How can a small protein grip a surface crowded with long, flexible, positively charged side chains? That was the problem posed by a ribbon-helix-helix domain-containing protein from Paraburkholderia. The site combined arginine-rich strands, exposed backbone and the start of a helix, all groups that water solvates well.

Target sequence: MPITQYCNFSADLARPRQRSVRVNGLATCLRLEEVYWTIIEKLAREESLTVGKLISRWALEMDLAHEDVWNFTGYVRVICVVQLMKRSGSMPVDGAASSSGLADTRDVQ

Starting minibinder, 87 residues: PTYLVEAIVTPEGGNPLPPVYFELEGDEREVEVILDKEEYGGTVTVTFILYDENGNELATKTITVNITEPEEIVTATFDEDESLLNQ

Predicted starting complex, target first:
């Protein structure tokens, strides 16, 4: 029997879930695949926040860090991926910026 | 076809809050409302109204929940086997 290398996970993780969360006082609908909701719930627990409060902090940080209008749902997916990359050590996001030089990131080449 | 779901949260003893809208695409039939205990207090009623593409109301579901956890999820499913036709 063939062994599935890339699709050996529950298909439910890819199921879209539409949830309304209150973001900074406004109800906002997010359509995200179940895997992203799972990541968000995990991140919220780690910070002792509700999902709504965590997403509200992300929305605030998005406003402060970026001047362009963004697709908020897409931005949330990017945050989820970036947080996982930081945990795996695959991407030096904050450390590289703080060290003020692209030369300092040569170790990852 | 594309359907629209309107969700309205009404705290017990209070006014309905501004609605939120979900577009159901493809075979999507489920929407959820996350309720934060600190924002809503105790008991809320969530009204879900399903509309067709022309704005005709097809179904209404009303769920009352007493929020006891820091966060509660209220789910509405508009299944093929359900009375989308039962309005």
């Amino acid at each position: 029997m063939p062994i599935t290398q890339y699709c050996n996970f529950s298909a439910d993780l890819a199921r879209p879930r539409q949830r309304s969360v209150r973001v900074n006082g406004l109800a906002t609908c997010l359509r995200l695949e179940e895997v992203y909701w799972t990541i968000i719930e995990k991140l919220a627990r780690e910070e002792s926040l509700t999902v709504g409060k965590l997403i509200s902090r992300w929305a605030l940080e998005m406003d402060l860090a970026h001047e362009d209008v963004w697709n908020f749902t897409g931005y949330v997916r990017v945050i989820c991926v970036v947080q996982l990359m930081k945990r795996s050590g695959s991407m030096p996001v904050d450390g590289a910026a703080s060290s003020s030089g692209l030369a300092d990131t040569r170790d990852v080449q | 076809p594309t359907y629209l779901v309107e969700a309205i949260v009404t705290p017990e003893g209070g006014n309905p809050l501004p609605p939120v809208y979900f577009e159901l695409e493809g075979d999507e039939r489920e929407v959820e409302v996350i309720l934060d205990k600190e924002e809503y207090g105790g008991t809320v009623t969530v009204t879900f109204i399903l509309y067709d593409e022309n704005g005709n109301e097809l179904a209404t579901k009303t769920i009352t929940v007493n929020i006891t956890e820091p966060e509660e999820i209220v789910t509405a499913t508009f299944d093929e086997d359900e009375s989308l036709l039962n309005q």

Every structure here was predicted, and every binding outcome was inferred from those models rather than measured.

The binder's third strand paired with the backbone of target Q18 and S20, its second strand lay across the neighboring surface, and its loops reached target R22, R31 and K53. Each design was made from the template, meaning the best design so far, and mutations were carried forward only when they improved on it.

## Design 1: E12N, E23K, E38N

Binder E12 had no lasting contact, E23 made backbone hydrogen bonds to target Q18 and R31, and E38 formed a salt bridge with target K53. Carrying these mutations, the binder was predicted to bind more weakly than the template. K23 kept the backbone bonds, but N38 lost the bridge. That loss, or the positive charge added near target R31, probably contributed.

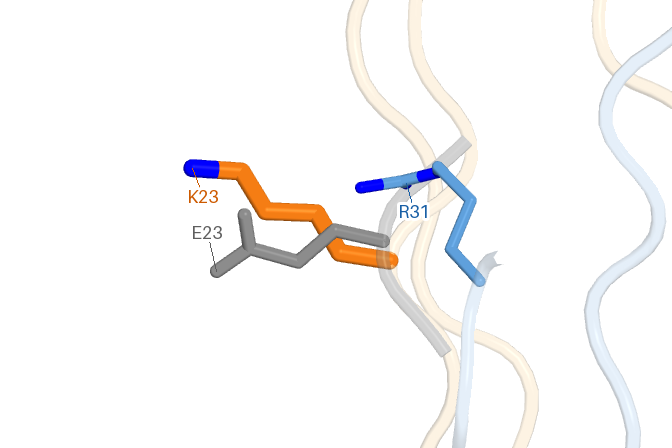
E23K beside target R31, with the old side chain gray, the new one orange and the target blue. Throughout, dashed lines are the polar contacts of just the one model drawn; the description keeps to bonds found in a majority of the models.

## Design 2: L17R, F22L, E71W

Binder L17 grazed target R22, and F22 rested against target Q18, R19, S20 and C29. E71 lay against target T50 and V51 and hydrogen-bonded to the backbone of V51 and G52. The mutations were unfavorable for predicted binding. L22 kept its neighbors, while W71 reached target E41, A44 and R45 but surrendered the backbone bonds. A carboxylate suits the exposed amides at the start of a helix, and broader packing may not have replaced it.

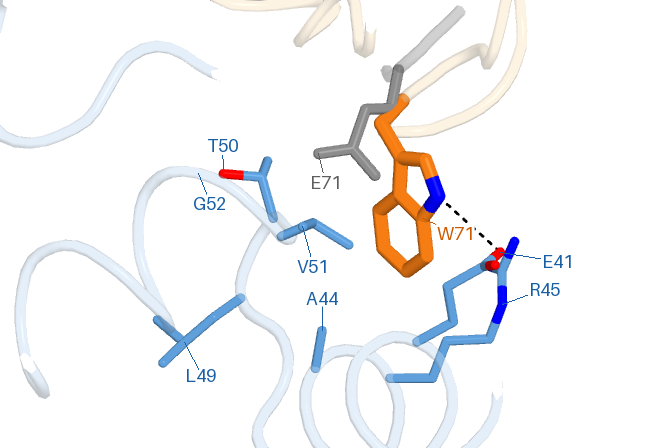
E71W with target E41, A44, R45, T50, V51 and G52.

## Design 3: E23H, E28D, Y40D

Binder E23 and E28 both engaged target Q18 and R31, while Y40 leaned on target R22. The computed verdict was roughly neutral, and the template stayed. D28 kept the bridge to R31 and D40 formed one with R22, but binder H23 and E25 lost touch with R31. Gains and losses may have cancelled.

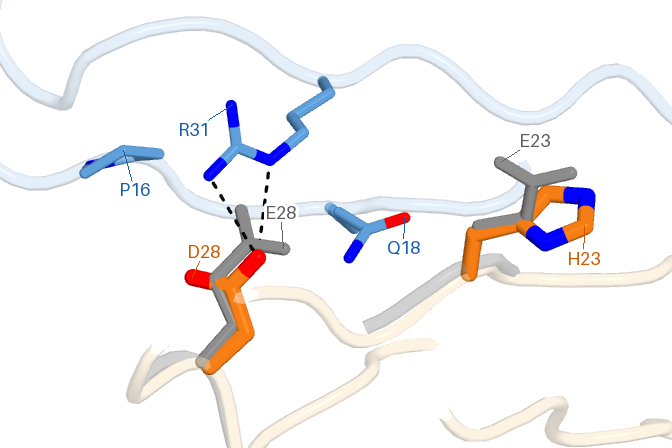
E28D and E23H with target P16, Q18 and R31.

## Design 4: F22L, E38D

Binder F22 covered the target strands, and E38 paired with target K53. The predicted effect on binding was negative. D38 retained its bridge, but L22 no longer reached target S20, and binder E32 lost its backbone bond to target Q18. Removing the broad aromatic ring seemed the likelier cause.

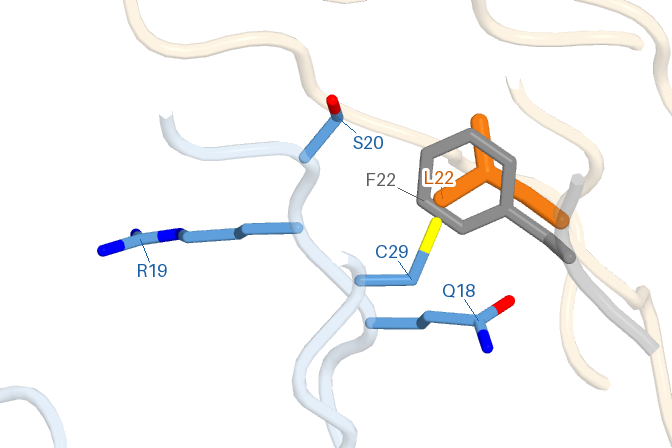
F22L with target Q18, R19, S20 and C29.

## Design 5: E39K, Y40L

Binder E39 and Y40 both lay against target R22, with E39 supplying a salt bridge. With these mutations, the modelled interaction was weaker than the template's. Neither replacement held a contact. Lysine would be expected to repel arginine, and leucine lacks a flat ring for it to rest on.

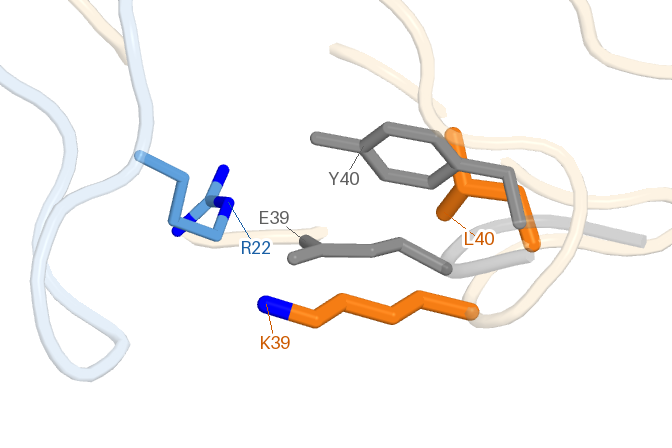
E39K and Y40L with target R22.

## Design 6: I34P, E71D

Binder I34 touched target R19 and V21 and paired with the S20 backbone, while E71 capped the target helix. The pair was predicted to be unfavorable for binding. P34 lost the strand hydrogen bond, as might be expected of a residue with no amide hydrogen. D71 touched only target T50, apparently too short to reach the helix backbone.

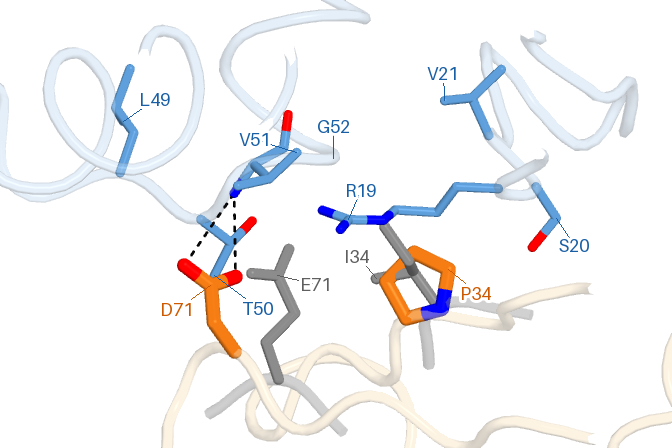
I34P and E71D with target R19, S20, V21, T50, V51 and G52.

## Design 7: Y40E, P70L

Binder Y40 rested on target R22, and P70 brushed target T50. The prediction came out about even, leaving the template in place. L70 remained peripheral, and E40 gained a bridge to R22 as binder E39 lost its own. One acid seemed simply to have taken over from its neighbor.

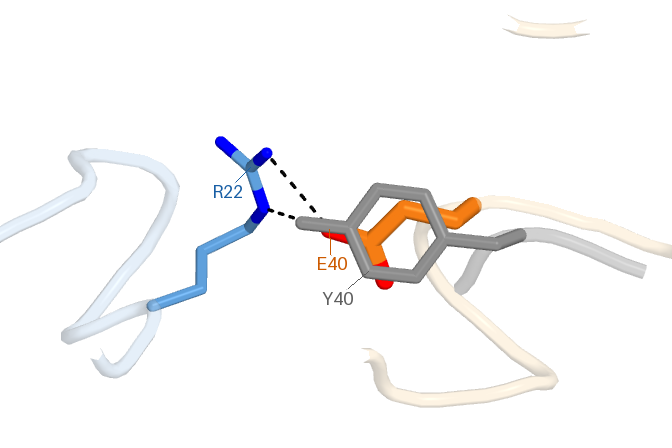
Y40E with target R22.

## Design 8: E32D, E39D

Binder E32 paired with the backbone of target Q18 and S20 and bridged to R19, while E39 bridged to target R22. The effect on predicted binding was positive, and this design became the template. Both aspartates preserved those contacts, and D32 added a bridge to target R17. Shorter acids have less flexibility to lose on binding, which may have helped, though neither mutation was tested alone.

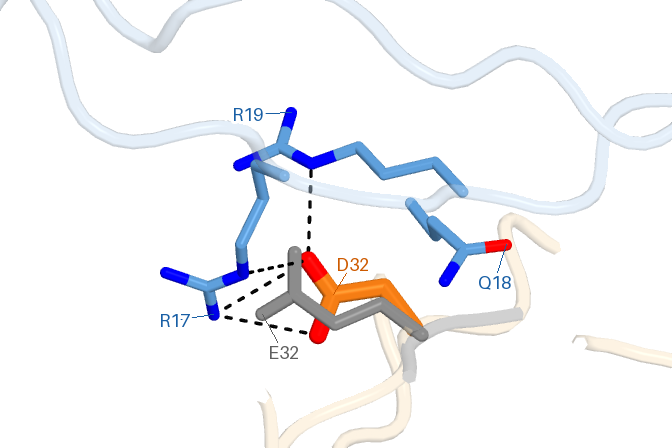
E32D with target R17, Q18 and R19.

## Design 9: V20L, F22Y, V31T

Binder V20 lightly touched target S20, A27 and C29, F22 covered the target strands, and V31 grazed target Q18. Carrying these mutations, the binder was predicted to bind far more weakly. No reliable bound arrangement emerged, so contacts could not explain the result. Crowding or added polarity at a close-fitting surface remained only a guess.

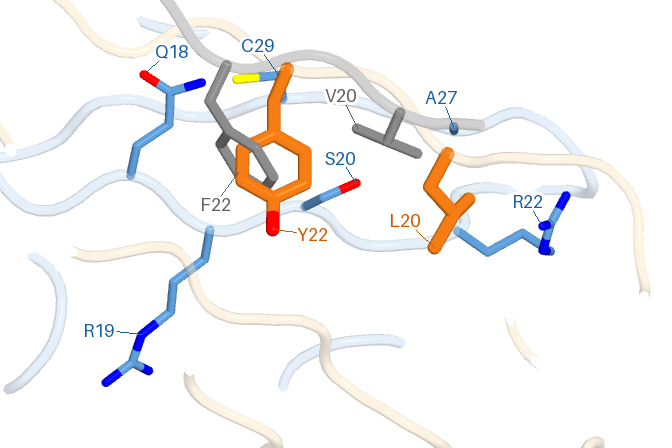
F22Y and V20L with target Q18, R19, S20, R22, A27 and C29.

## Design 10: E25M, D36T

Binder E25 bridged to target R31, while D36 hydrogen-bonded to target T50 and bridged to K53. The mutations were unfavorable for modelled binding. M25 scarcely reached R31, and T36 merely rested against T50. Neutral side chains evidently could not reproduce the charge pairing, a likely source of the loss.

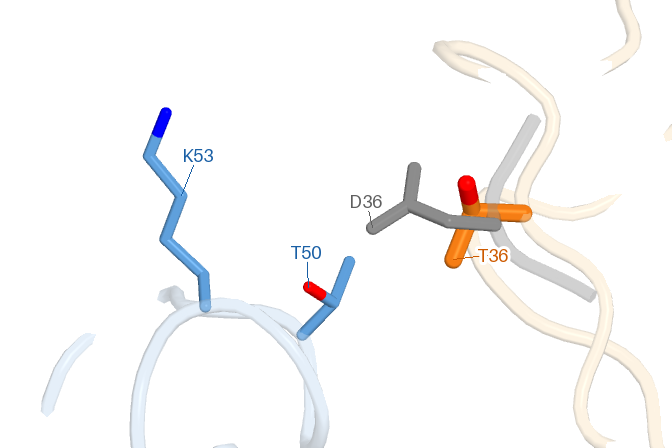
D36T with target T50 and K53.

## Design 11: I34V, E71I

Binder I34 contacted target R19 and the S20 backbone, and E71 bonded to the backbone of target V51 and G52. The computed verdict was a large loss. V34 preserved strand pairing and touched both R19 and V21 on the target, whereas I71 kept only T50. Suspicion therefore fell mainly on position 71, where a hydrocarbon side chain could not accept hydrogen bonds from the helix.

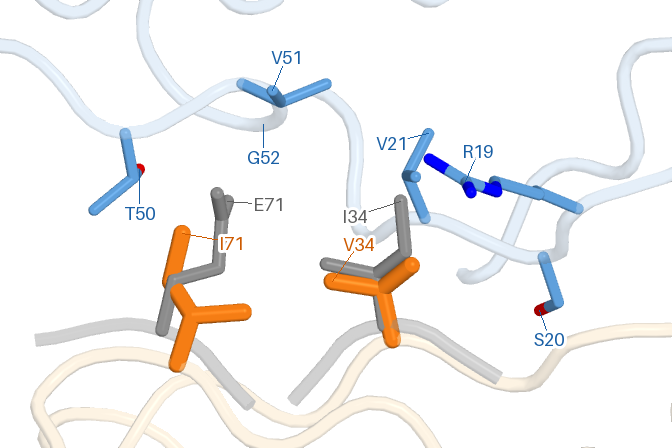
I34V and E71I with target R19, S20, V21, T50, V51 and G52.

## Design 12: F22M, L24E, E25S

Binder F22 spanned target Q18, R19, S20 and C29, L24 brushed Q18, and E25 paired with target R31. The predicted effect on binding was strongly negative. M22 reached only Q18 and C29, and S25 made no lasting contact. Reduced packing and charge pairing probably contributed, and a charge at position 24 might also have unsettled the binder's own sheet.

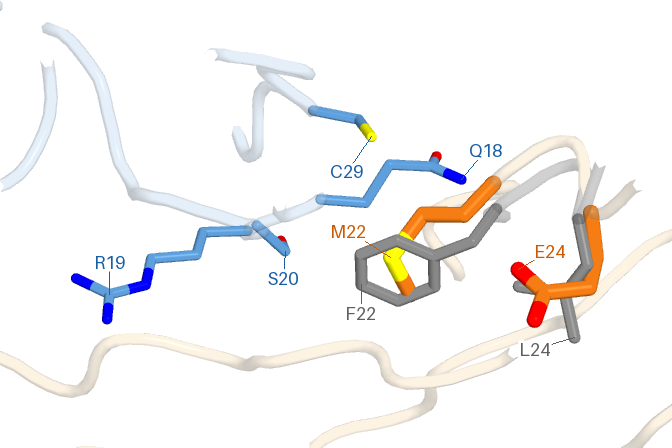
F22M and L24E with target Q18, R19, S20 and C29.

## Design 13: G13P, E28D, D32E

Binder G13 had no stable contact, E28 engaged target Q18 and R31, and D32 bridged to target R17 and R19. With these mutations, the predicted interaction was weaker than the template's. D28 kept its bridge but lost Q18, and binder E23 and E25 lost R31. E32 retained the contacts of D32, so the R17 bridge was not unique to aspartate. Since design 3 had tolerated similar losses around R31, the contacts did not settle the cause.

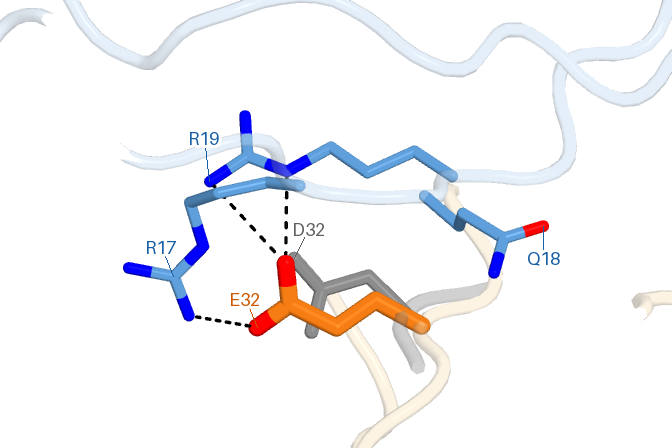
D32E with target R17, Q18 and R19.

## Design 14: L17E, E38D, T62V

Binder L17 and T62 had no persistent contacts in the template, while E38 bridged to target K53. The mutations were favorable for predicted binding, and all entered the template. E17 formed a new bridge to target R22, D38 kept K53, and V62 stayed off the interface. The added charge pair was the most plausible reason, although it was not isolated.

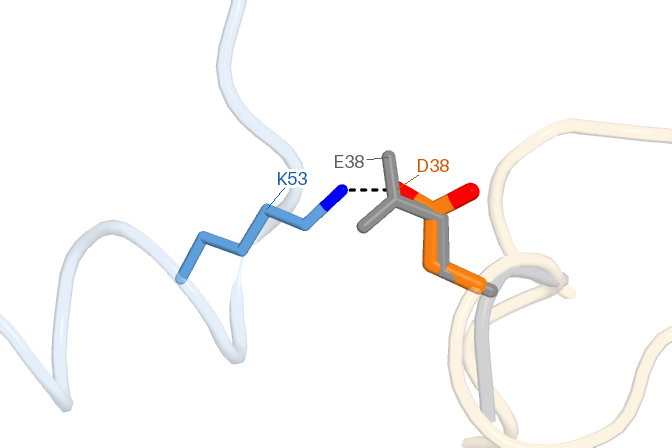
E38D with target K53.

## Design 15: E17D, I34M, D36L

Binder E17 paired with target R22, I34 contacted target R19, S20 and V21, and D36 held target T50 and K53. The verdict was a predicted loss. D17 kept its bridge, and M34 kept its contacts while also reaching target V51. L36, however, only skimmed the start of the helix, making the missing polar bonds there the likeliest cause.

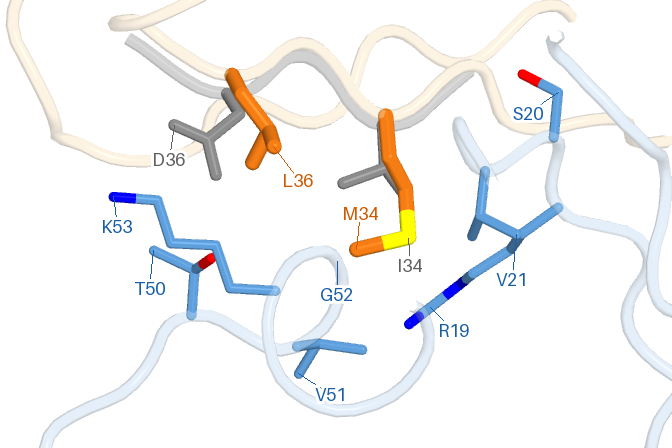
I34M and D36L with target R19, S20, V21, T50, V51 and K53.

## Design 16: D39A, I73Y

Binder D39 bridged to target R22, and I73 just reached target R19. The effect on computed binding was negative. Y73 settled against R19 and hydrogen-bonded to target E41, but A39 lost R22 and binder D36 lost its bridge to target K53. The new contacts apparently did not repay the lost charge pairs.

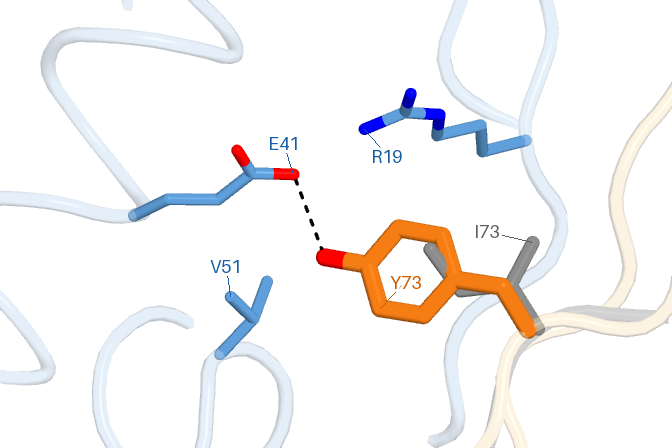
I73Y with target R19, E41 and V51.

## Design 17: E17R, D36L

Binder E17 paired with target R22, and D36 with target T50 and K53. Carrying both mutations, the binder formed a far weaker predicted interaction. The new arginine found no partner, and L36 again made only glancing contact. Design 15 had shared D36L but kept an acid at position 17 and lost less, suggesting that reversing the charge near R22 added to the damage.

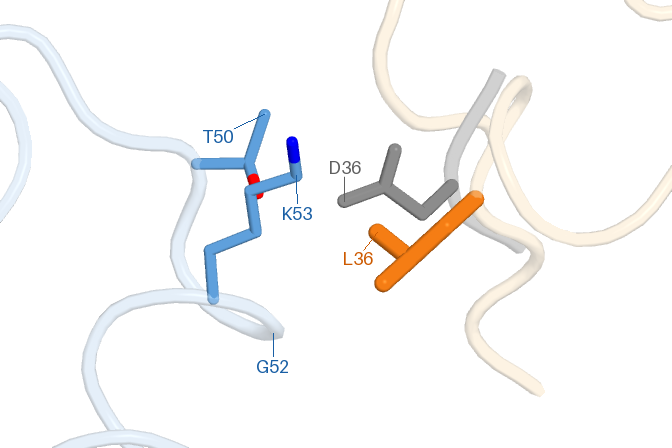
D36L with target T50, G52 and K53.

## Design 18: F22L, D32K, I73L

Binder F22 covered the target strands, D32 combined strand pairing with bridges to target R17 and R19, and I73 grazed R19. The mutations were strongly unfavorable for predicted binding. The binder shifted on the target, K32 and L73 held no contacts, and L22 touched only target C29. Repulsion between the lysine and the target arginines probably disrupted the pairing, perhaps compounded by loss of the ring.

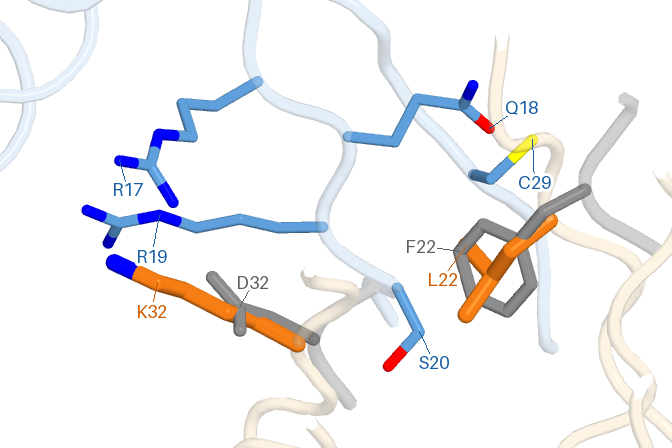
D32K and F22L with target R17, Q18, R19, S20 and C29.

## Design 19: F22V, E23F

Binder F22 lay across target Q18, R19, S20 and C29, and E23 made backbone bonds to target Q18 and R31. The modelled effect on binding was negative. V22 reached only Q18 and C29, and F23 lost the R31 bond. Valine was probably too small to cover this surface, though either mutation could have contributed.

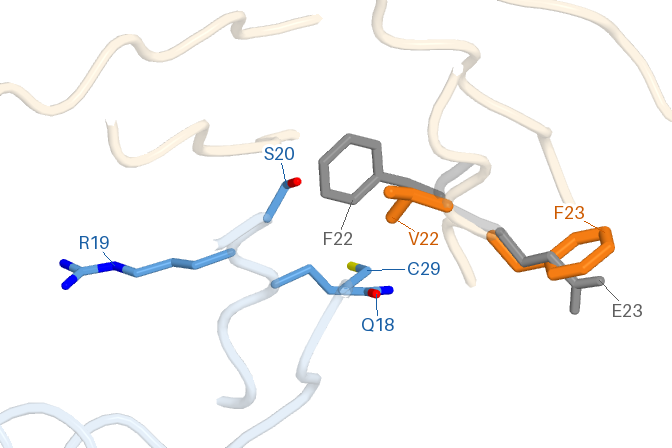
F22V and E23F with target Q18, R19, S20 and C29.

## What the predictions favored

The best binder was design 14, which carried L17E, E32D, E38D, E39D and T62V relative to the start. It was predicted to bind far better than the starting design, with a confidently modelled interface.

Final sequence: PTYLVEAIVTPEGGNPEPPVYFELEGDEREVDVILDKDDYGGTVTVTFILYDENGNELATKVITVNITEPEEIVTATFDEDESLLNQ

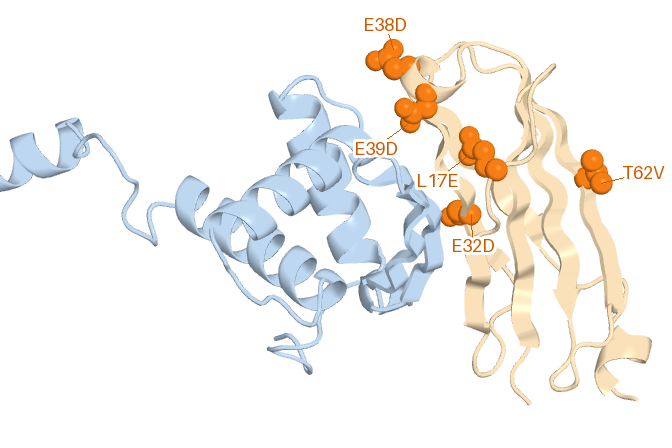
The whole final complex, with the target pale blue, the binder pale orange and side chains that differ from the start as orange spheres.

The predictions favored a paired strand surrounded by acids. Binder positions 32 and 34 supplied the backbone pairing, with aspartate at 32 meeting target R17 and R19 and isoleucine at 34 lying against target R19 and V21. Phenylalanine at 22 covered the adjoining surface, and glutamate at 71 had the reach and chemistry to cap the target helix. Every design replacing F22 or E71 fared worse, although always alongside other mutations.

Around that center, the models favored acids at binder positions 17 and 39 for target R22, at 36 and 38 for target K53, at 25 and 28 for target R31, and at 30 for target R17. Binder position 40 appeared to accept either tyrosine or an acid. The predictions argued against placing positive charge near these arginines, putting proline in the pairing strand, shrinking the side chain at 22, or trading a well-placed carboxylate for hydrophobic bulk.